Side-chain swaps in a nanobody against a C4-type zinc ribbon domain-containing protein

The target was a C4-type zinc ribbon domain-containing protein from Bacteria candidate phyla, possibly a single domain of it: MNNQLQILIQLSDLDTQLEELKNERIKNKEESLGFKVQAKETEIKKFRDSLRKRISSEMLNQYDRILKRYKMRAVAQVNDGVCYGCFMALPTSYVSELDRNNKIITCPNCGRILFWIE

The starting nanobody, numbered sequentially along its chain, was: QVQLVESGGGLVQPGGSLRLSCAASGRSSSSYEDNWVRQPPGKGLEWVSGIGNYDGSTTYADSVEGRFTIIRDNDKKMVYLQMTSLKTEDTAVYYCARTELRGGGKTYEGQGTQVTVSS

This is the structural model for those sequences.
Amino acid sequence: MNNQLQILIQLSDLDTQLEELKNERIKNKEESLGFKVQAKETEIKKFRDSLRKRISSEMLNQYDRILKRYKMRAVAQVNDGVCYGCFMALPTSYVSELDRNNKIITCPNCGRILFWIE
Amino acid sequence: QVQLVESGGGLVQPGGSLRLSCAASGRSSSSYEDNWVRQPPGKGLEWVSGIGNYDGSTTYADSVEGRFTIIRDNDKKMVYLQMTSLKTEDTAVYYCARTELRGGGKTYEGQGTQVTVSS
């Protein structure tokens, strides 16, 4: 798997965790436990920021655009030629078998970054 | 692992109503989105509706908005698709799919349930 793609998948996981913690913090604002959620958010943000330094600015800009548009799920699995981010078929011959997970490829319909489980 | 089982399909007349059920089992390791996706006879997959467990937001394809309602029952681990004003174009195999939001967005699908709308 391409190194940039691996980092983008990890980054997507961290951004999802941050959104989950943000929702927990809002819920816990009505309860007394919000400070534990803040401490964990700070730790994850530090790791997230370190990963972002390892991604090219071009891929970061694309990633951030997708994340802003869809809130989460900036990456999507492909199954049987279908983007499982938007559930639309990819064009025939859009991605060669040699390019799968070896190049950073985006869905032409939703723009999500694609990966394959081999 | 997550397992999904659809049910509630059948034969219905145009203008009729039907409720599909999706029973989820196993553990999701993160927040997820549940989607209904259908496959009309001889055609590809068509997204129908989605619901997120993290904020409860719902979305619909233009072709079904106003006629279909997606509903989640977290206590029963069920997702429903309430279908009304059914048309012959709604004839398809309906699948529920769960996309986990961590780990790159892994997606699980059920086996599908047949909906046939004909007079």

All structures and binding outcomes reported here were computed, and none was measured.

Round 1 swapped R to N at position 102 and T to V at position 107, both in the stretch following the binder's CDR3 residue L101. The effect was to reduce predicted binding sharply relative to the starting design, which remained the parent (the best design so far). R102 had rested against target T16 and Q17 and formed a salt bridge with E20, while T107 had contacted target Y84. The variant could not be placed reliably. Short, neutral asparagine cannot form that bridge, but this round alone did not separate the swaps.

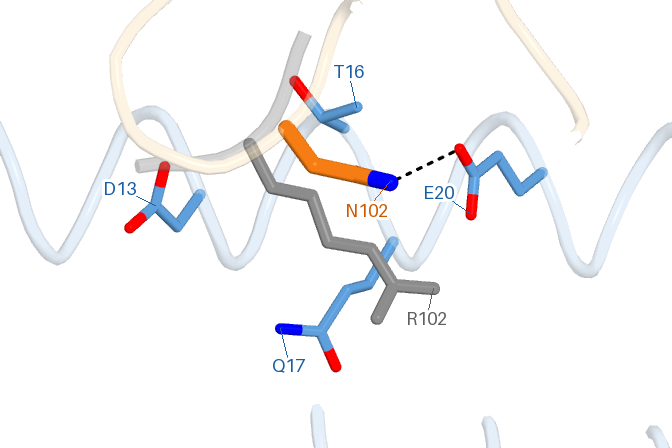
R to N at position 102 near target D13, T16, Q17 and E20, with the old side chain gray, the new one orange and target residues blue. Only one of the repeated predictions is pictured each time, with dashes for its possible hydrogen bonds; the text goes by what most predictions agree on, which may be fewer bonds.

Round 2 combined N to V at position 35 in CDR1 with L to P at position 101 in CDR3. The pair rendered the binder far less potent than the parent in the prediction. N35 had lain against target F87, and L101 against target M72 and R73. No dependable complex emerged. Proline may have distorted the loop while removing leucine's hydrophobic contact, although the valine could also have been responsible.

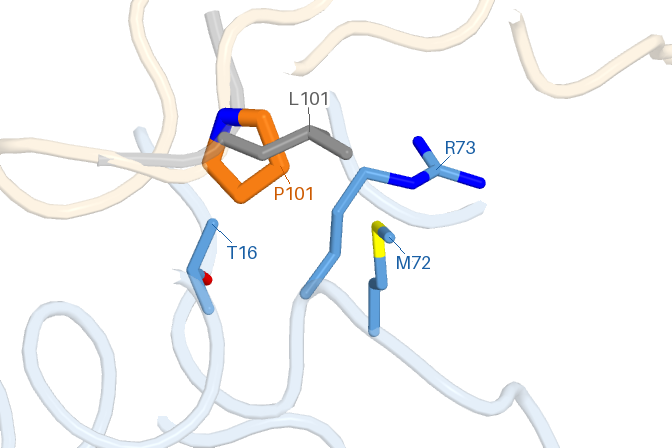
L to P at position 101, beside target T16, M72 and R73.

In round 3, with G to Y at position 104, the target was predicted to be engaged about as well as by the parent. Glycine had only grazed target Q77 and F115, whereas tyrosine packed against I9 and F115. Binder Y54, however, lost its backbone hydrogen bond to target N23, perhaps offsetting the gain. The swap was not kept.

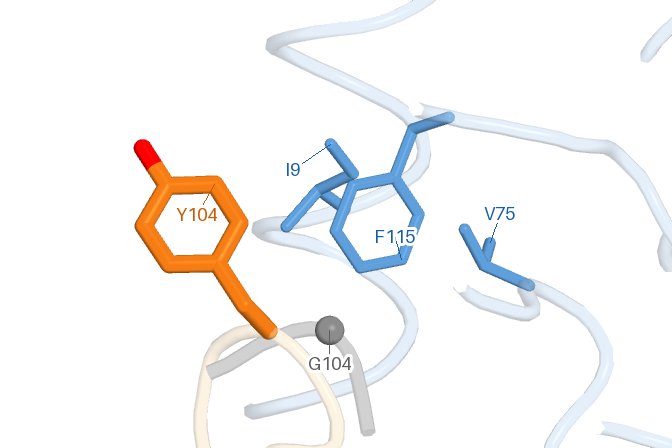
G to Y at position 104, with target I9, V75 and F115.

Round 4 swapped G to T at position 105, which did essentially nothing to predicted binding. Where glycine had brushed target Q77, threonine leaned on F115, and binder Y54 gained contact with target E19. These additions apparently contributed little, and the parent was retained.

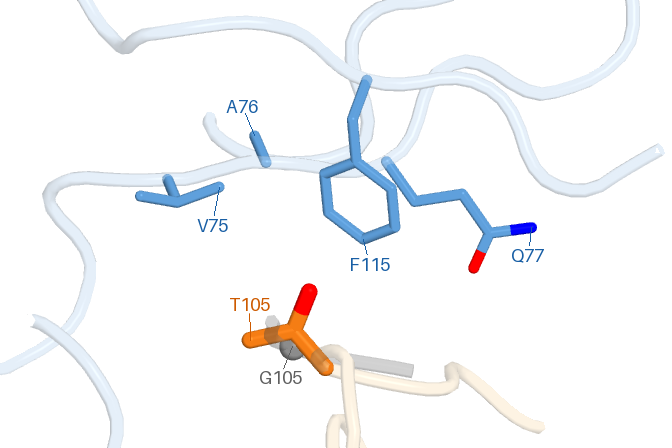
G to T at position 105, near target V75, A76, Q77 and F115.

Round 5 paired S to F at position 31 in CDR1 with Y to L at position 54 in CDR2, leaving expected potency about equal to the parent's. F31 exchanged serine's hydrogen bonds to target E20 for packing against T16, E19 and E20. L54 touched target N23 but lacked tyrosine's backbone hydrogen bond there and its contact with M72. Elsewhere, binder R102 gained a salt bridge to target D13, and binder L101 left target M72. Gains and losses plausibly cancelled, and neither swap was kept.

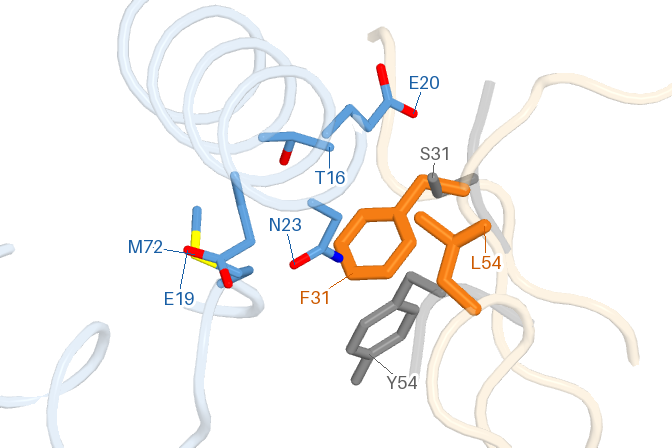
S to F at position 31 and Y to L at position 54, with target T16, E19, E20, N23 and M72.

In round 6, with T to D at position 99 in CDR3 and G to L at position 105, modelled engagement was far worse than the parent's. T99 had packed against target R73, and G105 had scarcely reached target Q77. Although aspartate might seem suited to a neighbouring arginine, the variant had no reliable placement. Either a partly buried charge or leucine's bulk could have been the cause.

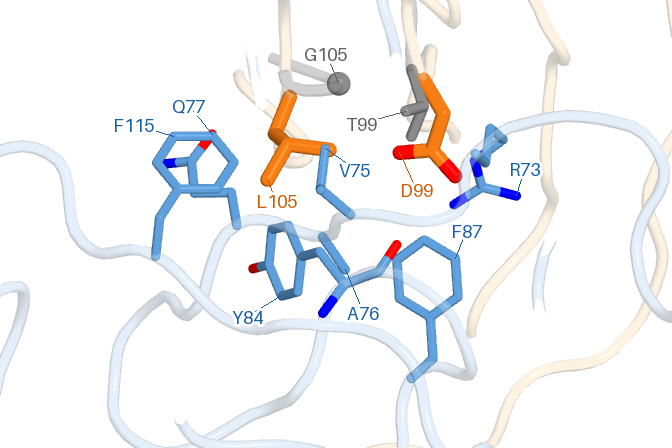
T to D at position 99 and G to L at position 105, laid onto the parent's pose near target R73, Q77, F87 and F115.

Round 7 made the swap of T to V at position 107 alone, with essentially no effect on predicted binding, and the parent stayed. Valine, similar in size to threonine, preserved the contact with target Y84, although binder W47 lost touch with target F87. This tolerance pointed to the replacement of R102 as the likely cause of the large loss in round 1.

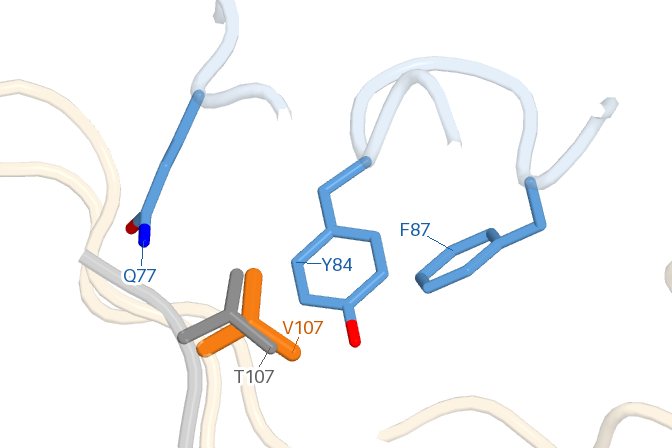
T to V at position 107, beside target Q77, Y84 and F87.

Round 8 introduced S to L at position 29 in CDR1 and Y to F at position 54 in CDR2. Together they were predicted to make the binder more potent, and the variant became the parent. Position 29 made no lasting target contact before or after. Y54 had contacted target M72 and formed a backbone hydrogen bond to N23, whereas F54 nestled against E19, E20, N23 and M72. Removing the hydroxyl may have let the ring sit more closely along the target helix, though an indirect contribution from L29 could not be excluded.

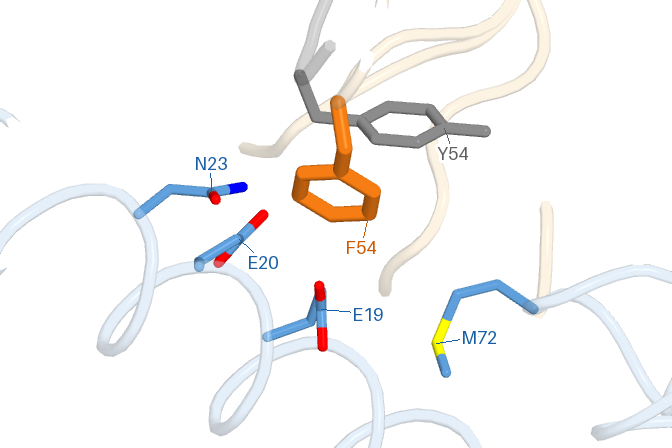
Y to F at position 54, among target E19, E20, N23 and M72.

In round 9, with E to F at position 33 in CDR1 and F to T at position 54, computed engagement fell far below that of the new parent. E33 had formed a salt bridge with target R73, which phenylalanine cannot do, and threonine was probably too small to cover the surface beneath F54. No trustworthy complex was obtained, and the two effects could not be separated.

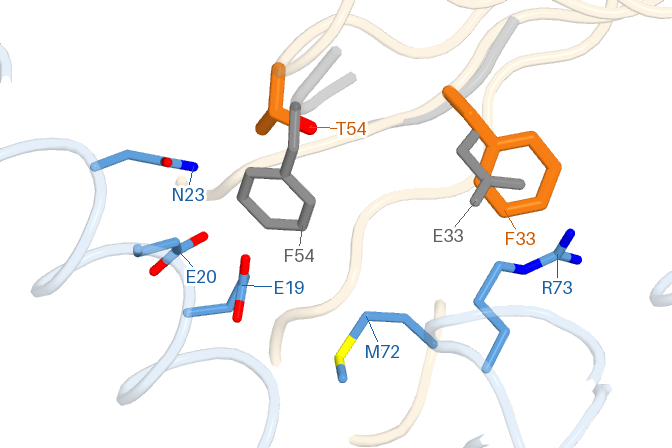
E to F at position 33 and F to T at position 54, overlaid on the parent's pose with target E19, E20, N23, M72 and R73.

Round 10 swapped E to I at position 33 and R to Y at position 102, which greatly reduced predicted binding. The variant's position on the target was uncertain. Both swaps removed a charge that had been paired, E33 with target R73 and R102 with target E20, suggesting that neutral bulk was a poor substitute for these salt bridges.

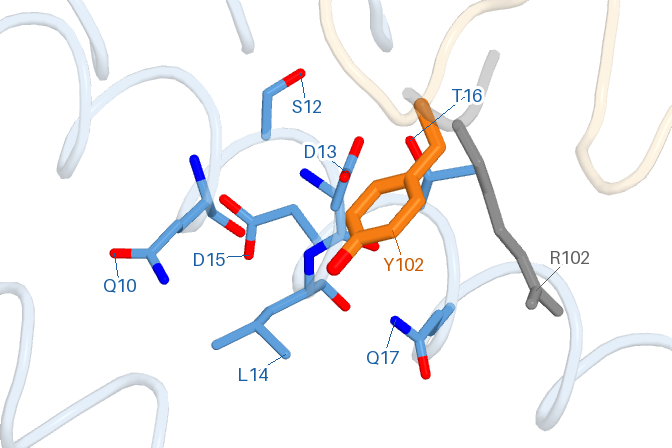
R to Y at position 102, laid onto the parent's pose near target D13, T16 and Q17.

Round 11 combined S to K at position 30 with E to S at position 33, both in CDR1, and the binder was expected to be less potent than the parent. S30 had only skimmed target E20, while K30 packed against it and formed a salt bridge with target E24. However, S33 hardly reached target R73, and binder S31 lost its backbone hydrogen bond to E20. The new salt bridge apparently did not make up for these losses.

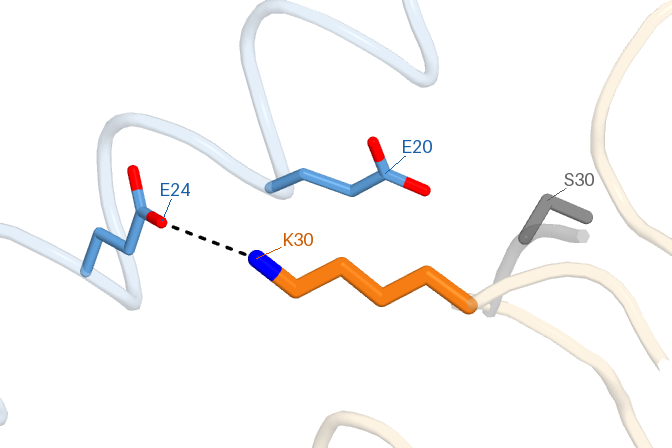
S to K at position 30, with target E20 and E24.

In round 12, with R to H at position 102 and G to Y at position 104, predicted engagement was far poorer than the parent's. G104 had lightly touched target D13, Q77 and F115, but the variant's contacts could not be established. Histidine, shorter than arginine and mostly uncharged, was unlikely to preserve the bridge to target E20.

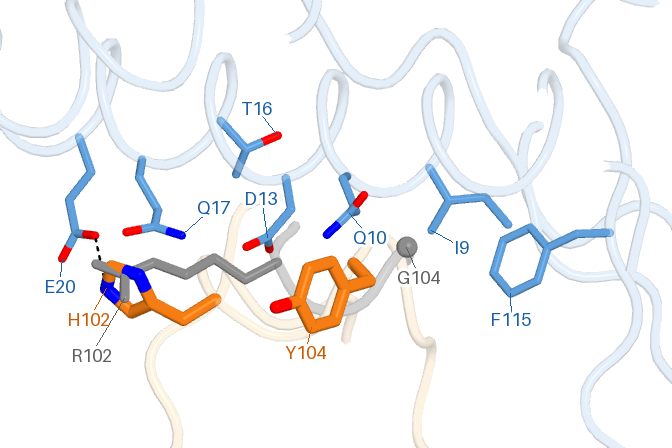
R to H at position 102 and G to Y at position 104, near target I9, D13, T16, Q17, E20 and F115.

Round 13 repeated G to Y at position 104 alone, and its effect was to reduce predicted binding. Tyrosine again lay against target I9 and F115, so the contacts did not explain why a swap tolerated in round 3 hurt this parent. The loss was smaller than in round 12, implying that H102 had done additional harm there.

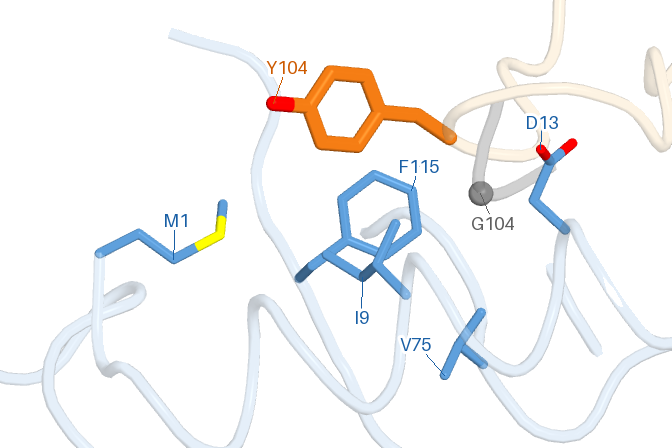
G to Y at position 104, beside target I9, D13, V75 and F115.

Round 14 swapped T to F at position 107, leaving the modelled binder far less potent than the parent. Threonine had sat against target Y84, and the variant found no well-defined binding arrangement. Since valine had been tolerated, the size of the ring was a likelier problem than the missing hydroxyl.

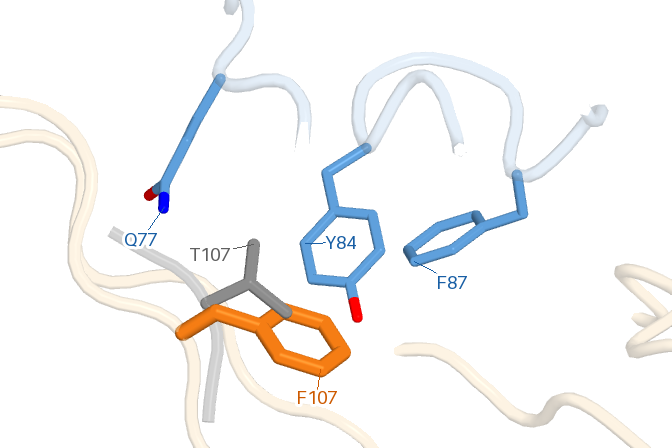
T to F at position 107, with target Q77, Y84 and F87.

In round 15, with G to I at position 52 in CDR2, the target was predicted to be engaged better than by the parent, and the swap was carried forward. Glycine had made no consistent contact, whereas isoleucine reached target M72. Binder W47 gained packing against target Y70 and C86, and binder F54 a backbone hydrogen bond to target N23. Filling the space beside methionine with a hydrophobic side chain seemed to improve the wider fit, outweighing the loss of binder S31's backbone hydrogen bond to target E20 and binder D55's salt bridge to target K71.

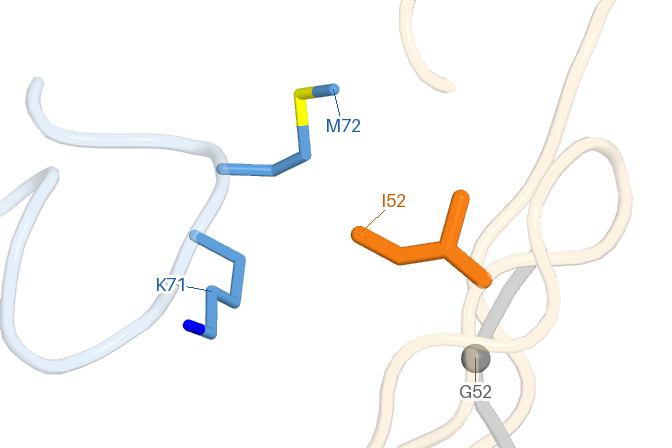
G to I at position 52, next to target K71 and M72.

Round 16 swapped S to Y at position 31 and R to Q at position 102, which cut predicted binding steeply. S31 had hydrogen-bonded to target E20, the residue with which R102 formed its salt bridge. The variant could not be positioned with confidence. Disturbing both partners of E20 at once was a plausible cause, though neither swap was tested alone.

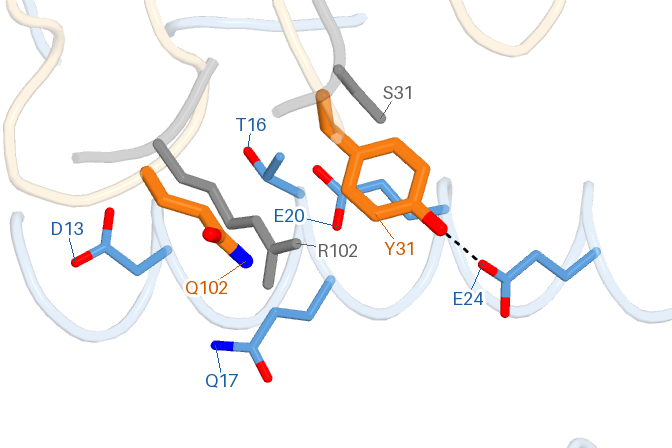
S to Y at position 31 and R to Q at position 102, with target D13, T16, Q17, E20 and E24.

Round 17 paired D to N at position 55 in CDR2 with G to K at position 104. The binder was predicted to be more potent than the parent, and both swaps were kept. D55 had sat near the like charge of target E19, whereas neutral N55 just brushed E19 and N23. G104 had grazed target Q77, while K104 packed against I117, and binder R102 gained a salt bridge to target D13. Both swaps made the binder more positive, which probably suited the acidic target helix, but their individual shares were unknown.

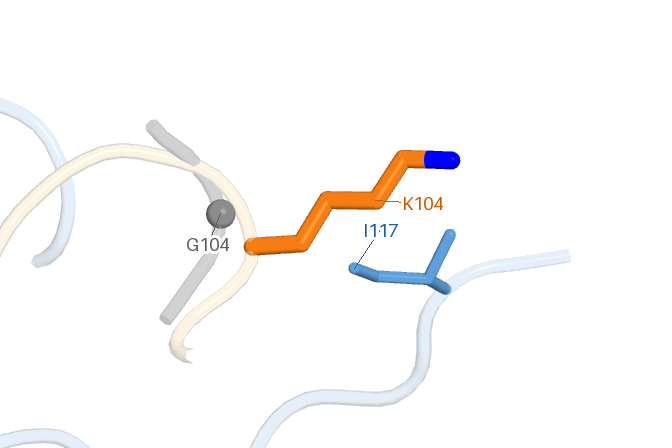
G to K at position 104, beside target I117.

This variant was the best overall, with predicted binding far better than at the start and a confidently modelled interface. It carried L29, I52, F54, N55 and K104: QVQLVESGGGLVQPGGSLRLSCAASGRSLSSYEDNWVRQPPGKGLEWVSGIINFNGSTTYADSVEGRFTIIRDNDKKMVYLQMTSLKTEDTAVYYCARTELRGKGKTYEGQGTQVTVSS

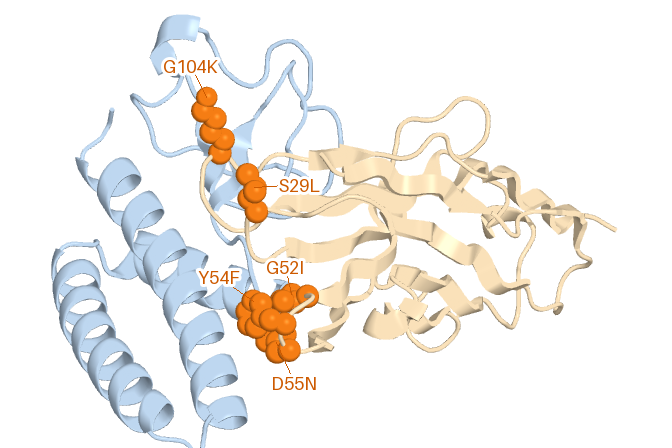
The whole final complex, with the target pale blue, the binder pale orange and side chains that differ from the start as orange spheres.

Overall, the predictions favored complementary charges at binder positions 102 and 33. Arginine at 102 reached target D13 and E20, and glutamate at 33 paired with target R73. Every variant lacking either fared worse, although each carried a second swap. Around target M72, the predictions favored hydrophobic side chains, with isoleucine at 52 and phenylalanine at 54 joining binder L101. Neutral asparagine at 55 and lysine at 104 were favored as a pair.

The rest of the modelled interface placed binder N35, V37, A97 and T107 around target F87, binder T99 on target R73, and binder S31 on target E20. Binder W47, T59, Y60 and D62, which were never varied, met target R69 to K71. The predictions favored keeping position 107 small, as threonine or valine, and avoiding an aromatic ring there, tyrosine at 104 and, less certainly, proline at 101, aspartate at 99 or threonine at 54.